# Shaping a nanobody against a bacterial RNA-binding protein

The target is a bacterial RNA-binding protein. Its site combines charged and hydrophobic strand residues with a helix and loop near the C-terminus.

Target sequence: MSDHKGQIVRATAGRDKEGIFCVMGVEKETGRLLLADGKRRRAAHPKAKKPRHVETLTQPDRPFDHPAIQKLKQGEPVSDRELRRALAAFKEGITLGER

Starting nanobody: EVQLLESGGGEVQPGGSLRLSCAASGFTISEYGMSWYRQAPGKQREWVSVIGRNGYTNYAESVKGRFTISRDNAKNTLYLQMSSLRAEDTAVYYCAKLILEGDRLLTYWGQGTLVTVKP

In silico complex, binder last:
């Protein structure tokens, strides 16, 4: 079964452009990815986006190794704080950031 | 000033190989994540590969096992070694520097280099 849940993506269009999100699930009727980051897009109210408007930074066979991602893939609820922590850890490993 | 200068594109037969280069200036390549993207005519830009500042590499499924990302820190240059090329690999290939700015992952990319795989 193809499962996008737990993948980490970068949005390429709209107000969320360049943001990093986790895929919480897929809308059945549209095929749109349900995205959350635990900040602007809360885990309980993810934003549906067309697949062509994201870049997938992880692969199904190489999910990001983090407890929050494991919980999500197992179908367990993930809090906004857990999601924020997972995404922060992912970002820190990939490139430098300056604030 | 940050510059990314891609080279190495050209025409190649199916099954052939090419190595793309991306000469970086204005920053130290080993301190940032770097990636390759490609865009075929009429299609979305597609992520191809990434190399993190920690040395982690990852690849899109469509190129896994055929493409290798690497860098030469002494020359400040990123590479993409492509082998077993197929018609569907025809695209403009872009080198990109990844920068975090707050909650956003920004990309700075060059002009691109054209790879054409002819049947």
């Amino acid at each position: 079964m193809s499962d996008h849940k737990g993948q980490i993506v970068r949005a390429t269009a709209g107000r969320d452009k360049e943001g990093i999100f986790c895929v919480m699930g897929v809308e059945k009727e549209t095929g749109r990815l349900l995205l959350a980051d635990g900040k602007r897009r809360r885990a309980a109210h993810p934003k549906a986006k067309k697949p062509r408007h994201v870049e997938t930074l992880t692969q199904p066979d190489r999910p990001f190794d983090h407890p929050a991602i494991q919980k999500l893939k197992q179908g367990e609820p993930v809090s906004d704080r857990e999601l924020r922590r997972a995404l922060a850890a992912f970002k820190e490993g990939i490139t430098l950031g300056e604030r | 000033e940050v510059q990314l200068l891609e080279s190495g594109g050209g025409e190649v037969q199916p099954g052939g190989s090419l190595r793309l280069s991306c000469a970086a200036s204005g920053f130290t390549i080993s301190e940032y994540g770097m990636s390759w993207y490609r865009q075929a005519p009429g299609k979305q830009r597609e992520w191809v590969s990434v190399i993190g500042r920690n040395g982690y590499t990852n690849y899109a499924e469509s190129v896994k096992g055929r493409f290798t990302i690497s860098r030469d820190n002494a020359k400040n240059t990123l590479y993409l070694q492509m082998s077993s090329l197929r018609a569907e690999d025809t695209a403009v290939y872009y080198c990109a520097k990844l920068i975090l700015e707050g909650d956003r992952l920004l990309t700075y990319w060059g002009q691109g280099t054209l790879v054409t795989v002819k049947p």

All structures and binding outcomes here come from prediction rather than experiment.

Initially, all three binding loops (CDRs) meet target G93–E98, while CDR3 also reaches target R10, E18, I20 and K39. Each step modifies the template, the best design so far. Residues belong to the nanobody unless labelled as the target's.

## Step 1: R53D

In CDR2, R53 lies against target I94, T95 and L96, sharing a backbone hydrogen bond with the first. If we introduce R53D, we see much looser predicted binding. No reliable pose emerges; aspartate may be too short to cover this stretch.

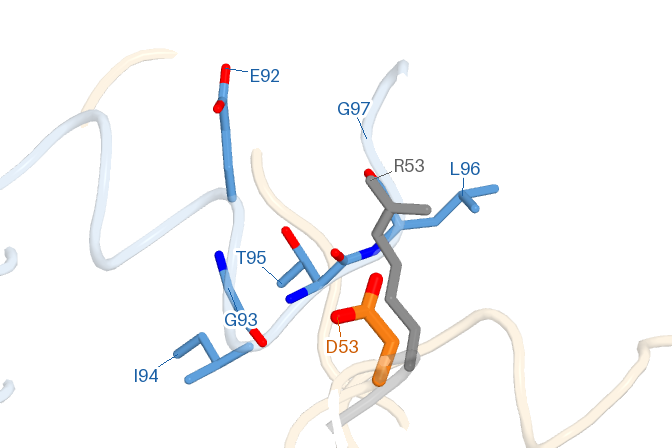
R53D near target E92–G97, with the old side chain gray, the new orange and target residues blue. Here and below, any dashes link polar atoms that lie close in one sampled model; some don't hold up in repeat predictions, and the text doesn't count them.

## Step 2: Y56F/I99N/L105S

Y56 in CDR2 grazes target R62, and I99 in CDR3 grazes target T95 and L96. L105, also in CDR3, rests on target R10 and I20, its backbone bonding to target R10 and E18. Predicted binding trails the template's by far. The complex is uncertain, and no single change can be blamed.

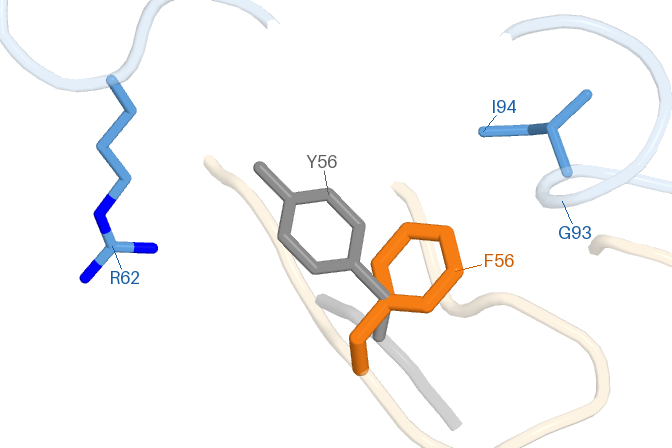
Y56F overlaid on the earlier pose, near target R62, G93 and I94.

## Step 3: I99T/D103Y/L105Q

Besides I99 and L105, this step replaces D103, CDR3's salt-bridge partner for target K39. With these changes, modelled binding suffers greatly. No dependable pose remains, perhaps because a charge pair and hydrophobic packing are removed together.

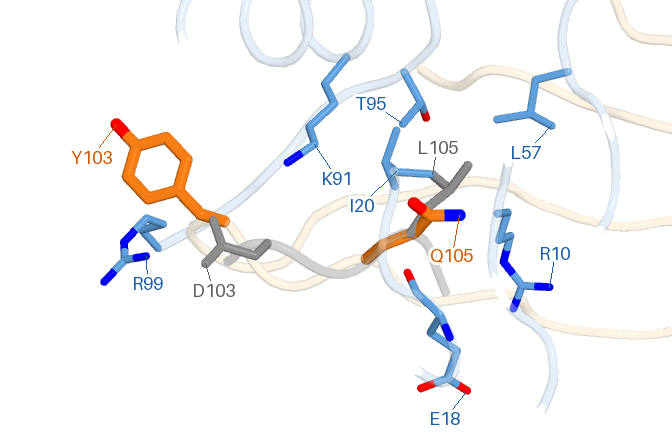
L105Q/D103Y overlaid on the earlier pose, near target R10, I20 and K91.

## Step 4: Y56N/R104K/L106Y

Y56 skims target R62; in CDR3, R104 forms a salt bridge with target E18, which L106 also touches. If we introduce all three changes, predicted binding is far looser. Without a trustworthy pose, the cause stays open.

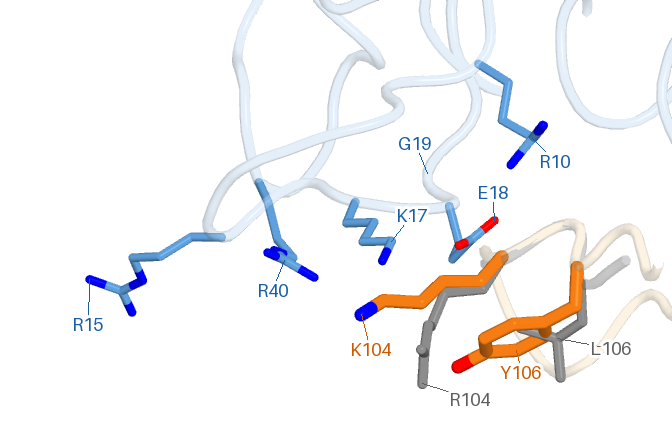
R104K/L106Y near target R10, E18 and R40.

## Step 5: R53Q

R53 lies along target I94–L96. The variant's computed binding falls far behind the template's. Glutamine keeps the backbone bond to target I94 but leaves target T95, while G33, N54 and L98 lose hydrogen bonds. Arginine probably helps position this segment for its neighbours.

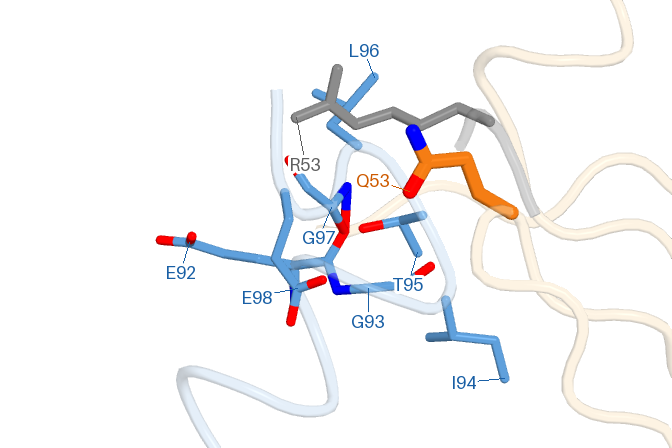
R53Q beside target E92–E98.

## Step 6: L105K

L105 sits against target R10 and I20. With lysine here, predicted binding suffers severely. No convincing pose forms; a positive charge plausibly fits poorly beside an arginine and a hydrophobic isoleucine.

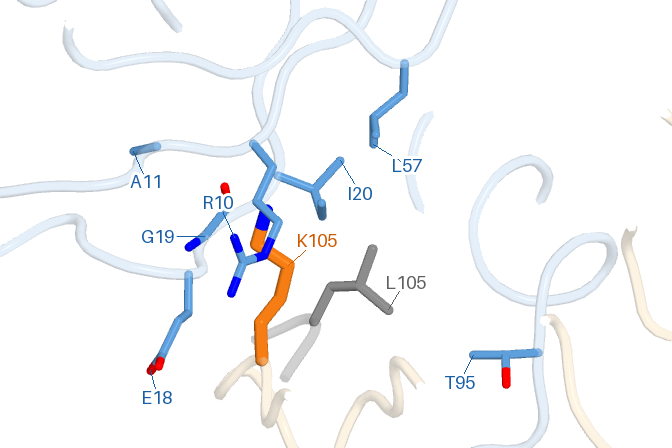
L105K overlaid on the earlier pose, near target R10, E18 and I20.

## Step 7: R53W/Y56Q/G102W

R53 covers target I94–L96, Y56 brushes target R62, and G102 in CDR3 has no lasting contact. If we make these changes, we expect much looser binding. The pose is unresolved, and losing R53 may be reason enough.

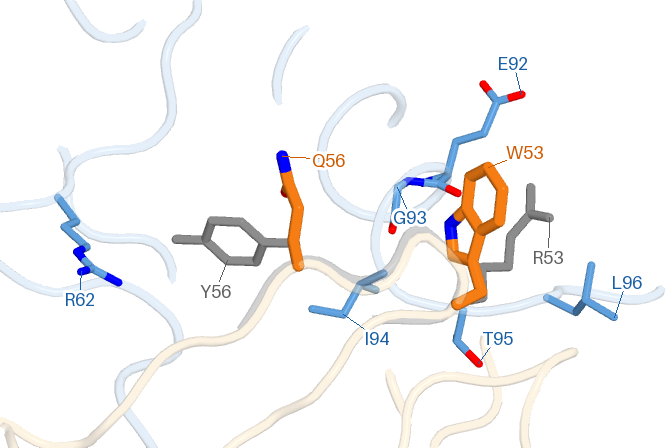
R53W/Y56Q overlaid on the earlier pose, near target R62 and E92–L96.

## Step 8: N58A/R104K/T107D

N58 in CDR2 grazes target L57–Q59, R104 pairs with target E18, and T107 in CDR3 just reaches target R10. Predicted binding surpasses the template's, so this becomes the new template.

A58 settles against target T58 and Q59, while Y56 and Y59 gain hydrogen bonds nearby. D107 forms a salt bridge with target R10; K104 touches target E18 without one. The gains probably outweigh that loss, though no change is isolated.

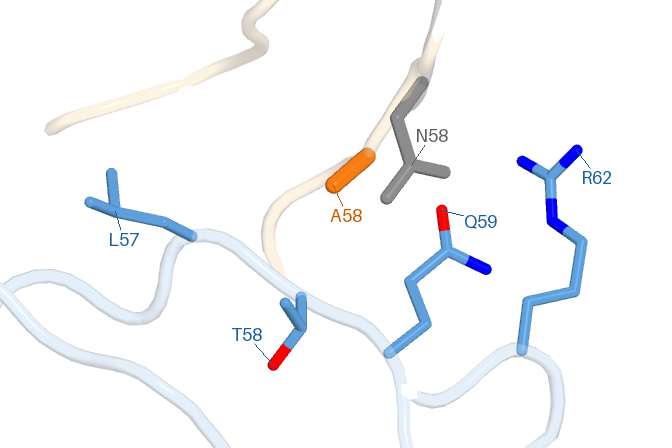
N58A near target L57–Q59 and R62.

## Step 9: A58S/L98Q/L105E

A58 contacts target T58 and Q59, L98 in CDR3 contacts target T95, and L105 contacts target R10 and I20. As for this trio, modelled binding suffers heavily. No credible pose survives, possibly because three nonpolar side chains turn polar.

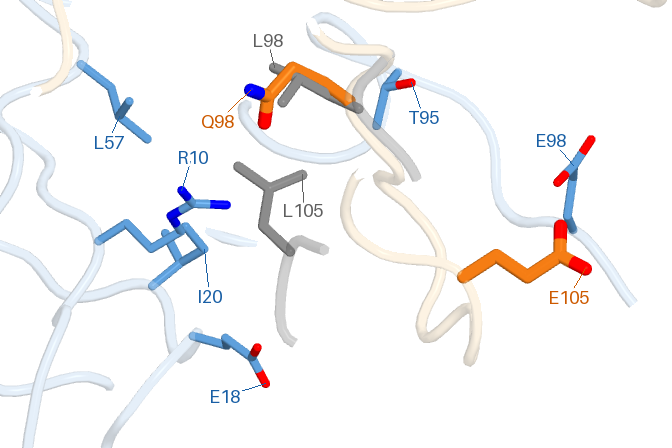
L105E/L98Q overlaid on the earlier pose, near target R10, I20 and T95.

## Step 10: Y56N

Y56 now leans on target T58 and hydrogen-bonds to the backbone of target Q59 and R62. If we introduce Y56N, we see tighter predicted binding, and the change is kept.

N56 bonds to the backbone of target L57, against which V50 and A58 now pack. Framework K64 trades a salt bridge with target D61 for a hydrogen bond to target Q59. The smaller residue may let the surfaces approach more closely.

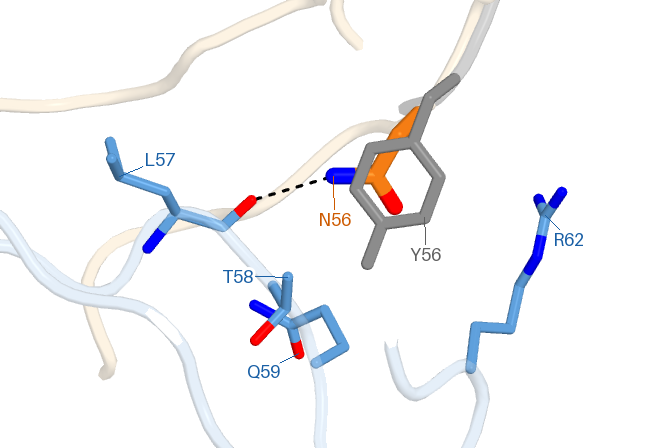
Y56N beside target L57–Q59 and R62.

## Step 11: E31D/K104R/L106F

E31 in CDR1 skims target T95 and L96; K104 and L106 touch target E18. Computed binding trails the template's. D31 meets target L96, and F106 stays on target E18. R104 bonds to the backbone of target R15 but approaches target R40, so repulsion may contribute.

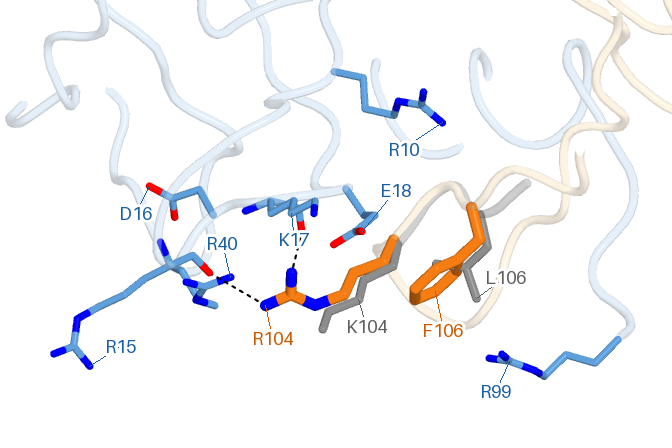
K104R/L106F near target R15, E18 and R40.

## Step 12: L106F

L106 rests against target E18. With L106F alone, predicted binding suffers. Phenylalanine keeps that contact, while L100 and E101 gain contacts with target E98 and I99 leaves target G97. The ring may shift CDR3, but the contacts give no clear explanation.

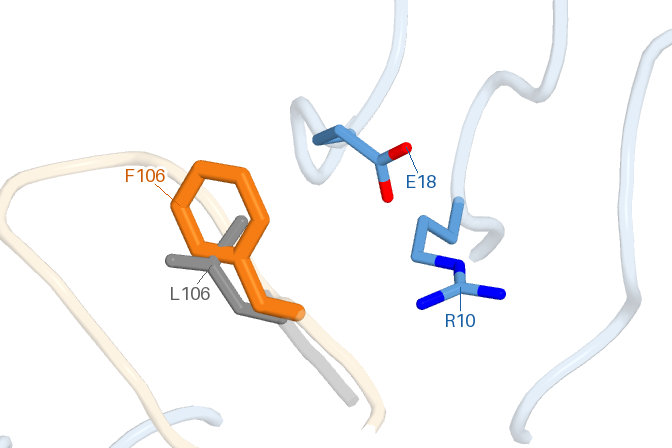
L106F beside target R10 and E18.

## Step 13: G33A/N54D/L106F

G33 in CDR1 hydrogen-bonds to target I94 and T95, N54 in CDR2 bonds to target G93, and L106 touches target E18. If we change all three, modelled binding is far looser. A33 touches target I94 without either bond, and D54 disengages. The added methyl may obstruct close backbone pairing.

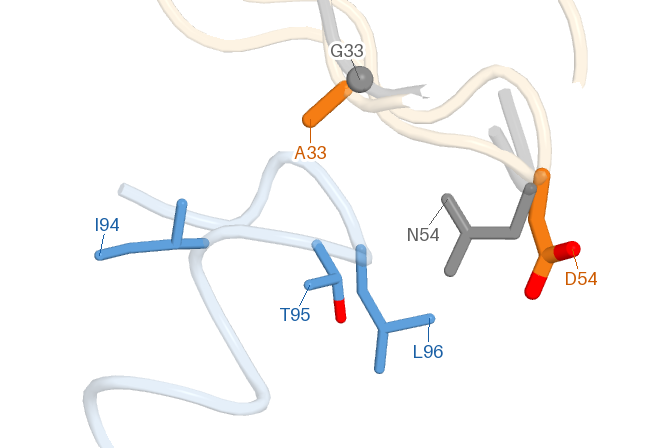
G33A/N54D near target I94–L96, with the old binder overlaid on the new pose.

## Step 14: R53G/D103E/L105I

R53 covers target G93–L96, D103 pairs with target K39 and K91, and L105 lies on target R10 and I20. Predicted binding lags far behind the template's. E103 keeps both salt bridges, but G53 retains only a backbone bond, and I105 shifts its packing from target R10 toward target K91 and T95. Lost packing is a likely cause.

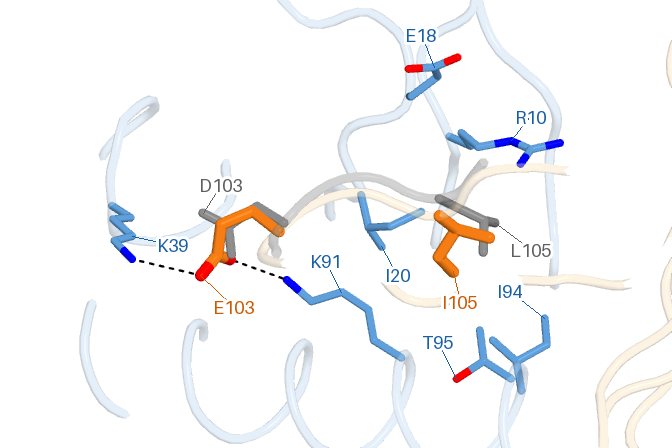
L105I/D103E near target R10, I20, K39 and K91.

## Step 15: L98H/L100I/L105I

Among these CDR3 leucines, L98 touches target T95, L100 target K91 and T95, and L105 target R10 and I20. Here, computed binding suffers greatly. No reliable pose appears, suggesting that side-chain shape may matter alongside hydrophobicity.

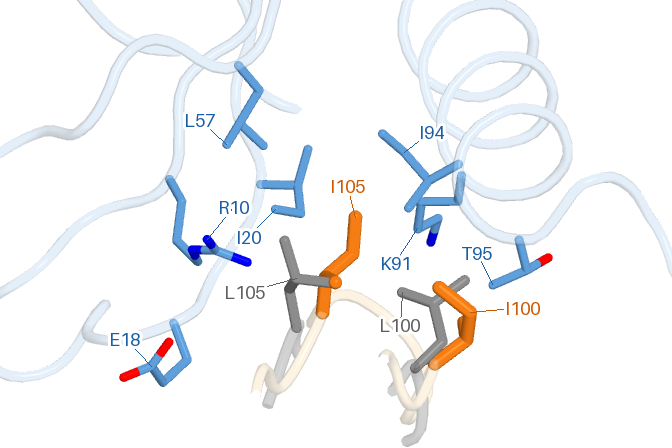
L105I/L100I near target R10, I20, K91 and T95.

## Step 16: A58N/E101S/L106Y

A58 fits against target L57–Q59, E101 in CDR3 has no regular partner, and L106 touches target E18. If we introduce this set, we expect much looser binding. The pose is uncertain; extra bulk at 58 or 106 could be responsible.

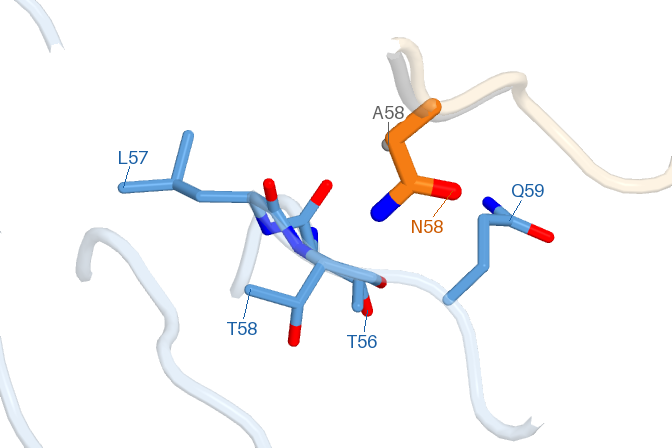
A58N overlaid on the earlier pose, near target T56–Q59.

## Step 17: G52L/I99V/E101R

G52 in CDR2 hardly reaches target G93 and I94, I99 contacts target G97 and E98, and E101 remains unpaired. Predicted binding surpasses the template's, and all three changes carry forward.

L52 packs against target F90 and I94, V99 preserves its predecessor's contacts, and R101 forms a salt bridge with target E98. Hydrophobic coverage and complementary charge may both help.

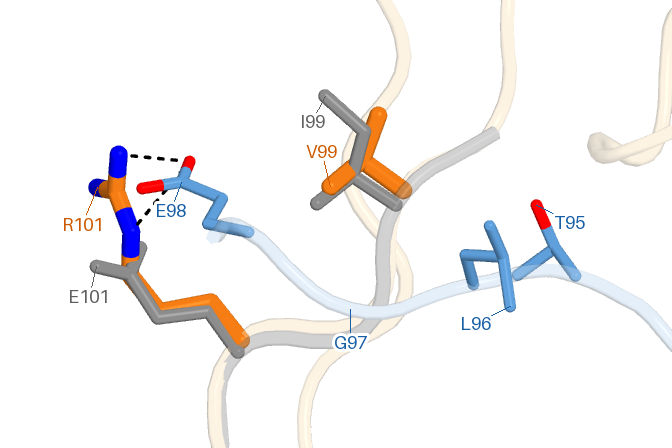
I99V/E101R beside target T95–E98.

## Step 18: R101G

R101 pairs with target E98. With glycine instead, modelled binding suffers sharply. The salt bridge disappears, as does L100's backbone bond to target E98. Arginine likely secures this end of the interface, and glycine may also loosen the loop.

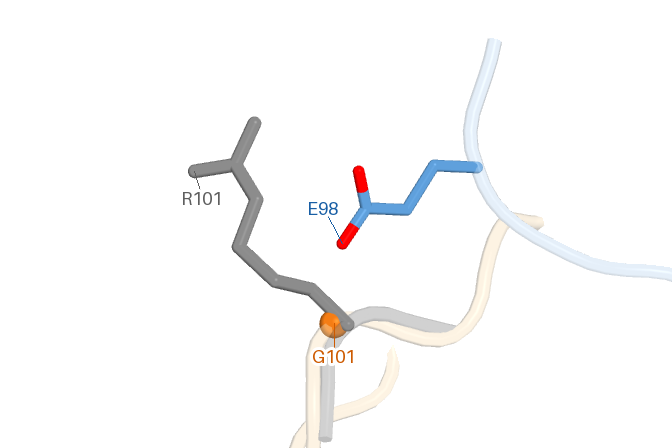
R101G beside target E98.

## Step 19: E31D/N54D/L106F

E31 and N54 make backbone bonds with target L96 and G93 respectively, and L106 touches target E18. If we introduce these changes, predicted binding is looser. D31 and F106 preserve their contacts, but D54 loses its bond and several CDR3 contacts lapse. L106F, unfavorable alone, probably contributes.

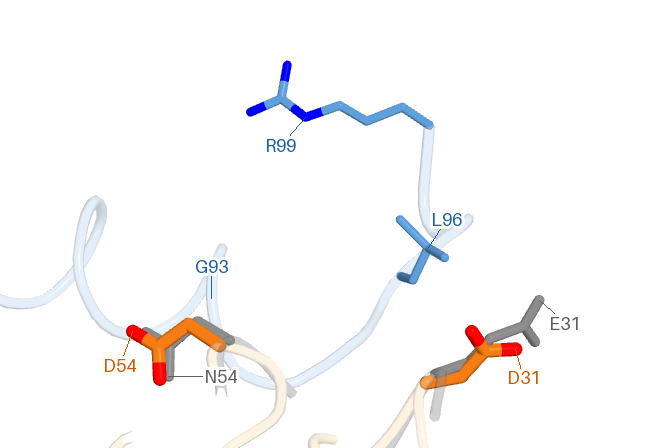
E31D/N54D near target G93, L96 and R99.

## The resulting design

The best design comes from step 17 and carries G52L/Y56N/N58A/I99V/E101R/R104K/T107D. Its predicted binding far exceeds that of the starting nanobody, and its interface is modelled with confidence.

Final sequence: EVQLLESGGGEVQPGGSLRLSCAASGFTISEYGMSWYRQAPGKQREWVSVILRNGNTAYAESVKGRFTISRDNAKNTLYLQMSSLRAEDTAVYYCAKLVLRGDKLLDYWGQGTLVTVKP

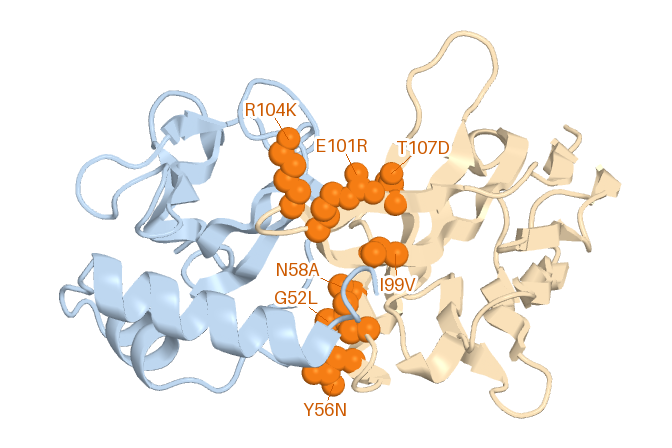
The final complex, with the target pale blue, the binder pale orange and changed side chains as orange spheres.

## What this target wants

The predictions favor backbone pairing with target G93–E98 through nanobody positions 31, 33, 53, 54 and 100, supported by arginine at 53. They favor leucine at 105, against target R10, I20, L57 and I94, and arginine at 101, opposite target E98. Near target T56–R62, asparagine is preferred to tyrosine at 56.

Other preferences rest on combined changes and contacts: leucines at 52, 98 and 100, glycine at 33, alanine at 58, and acidic side chains at 103 (facing target K39 and K91) and 107 (facing target R10).

The predictions argue against shortening R53, placing polar or charged residues at 105, removing the side chain at 101, or putting an aromatic ring at 106.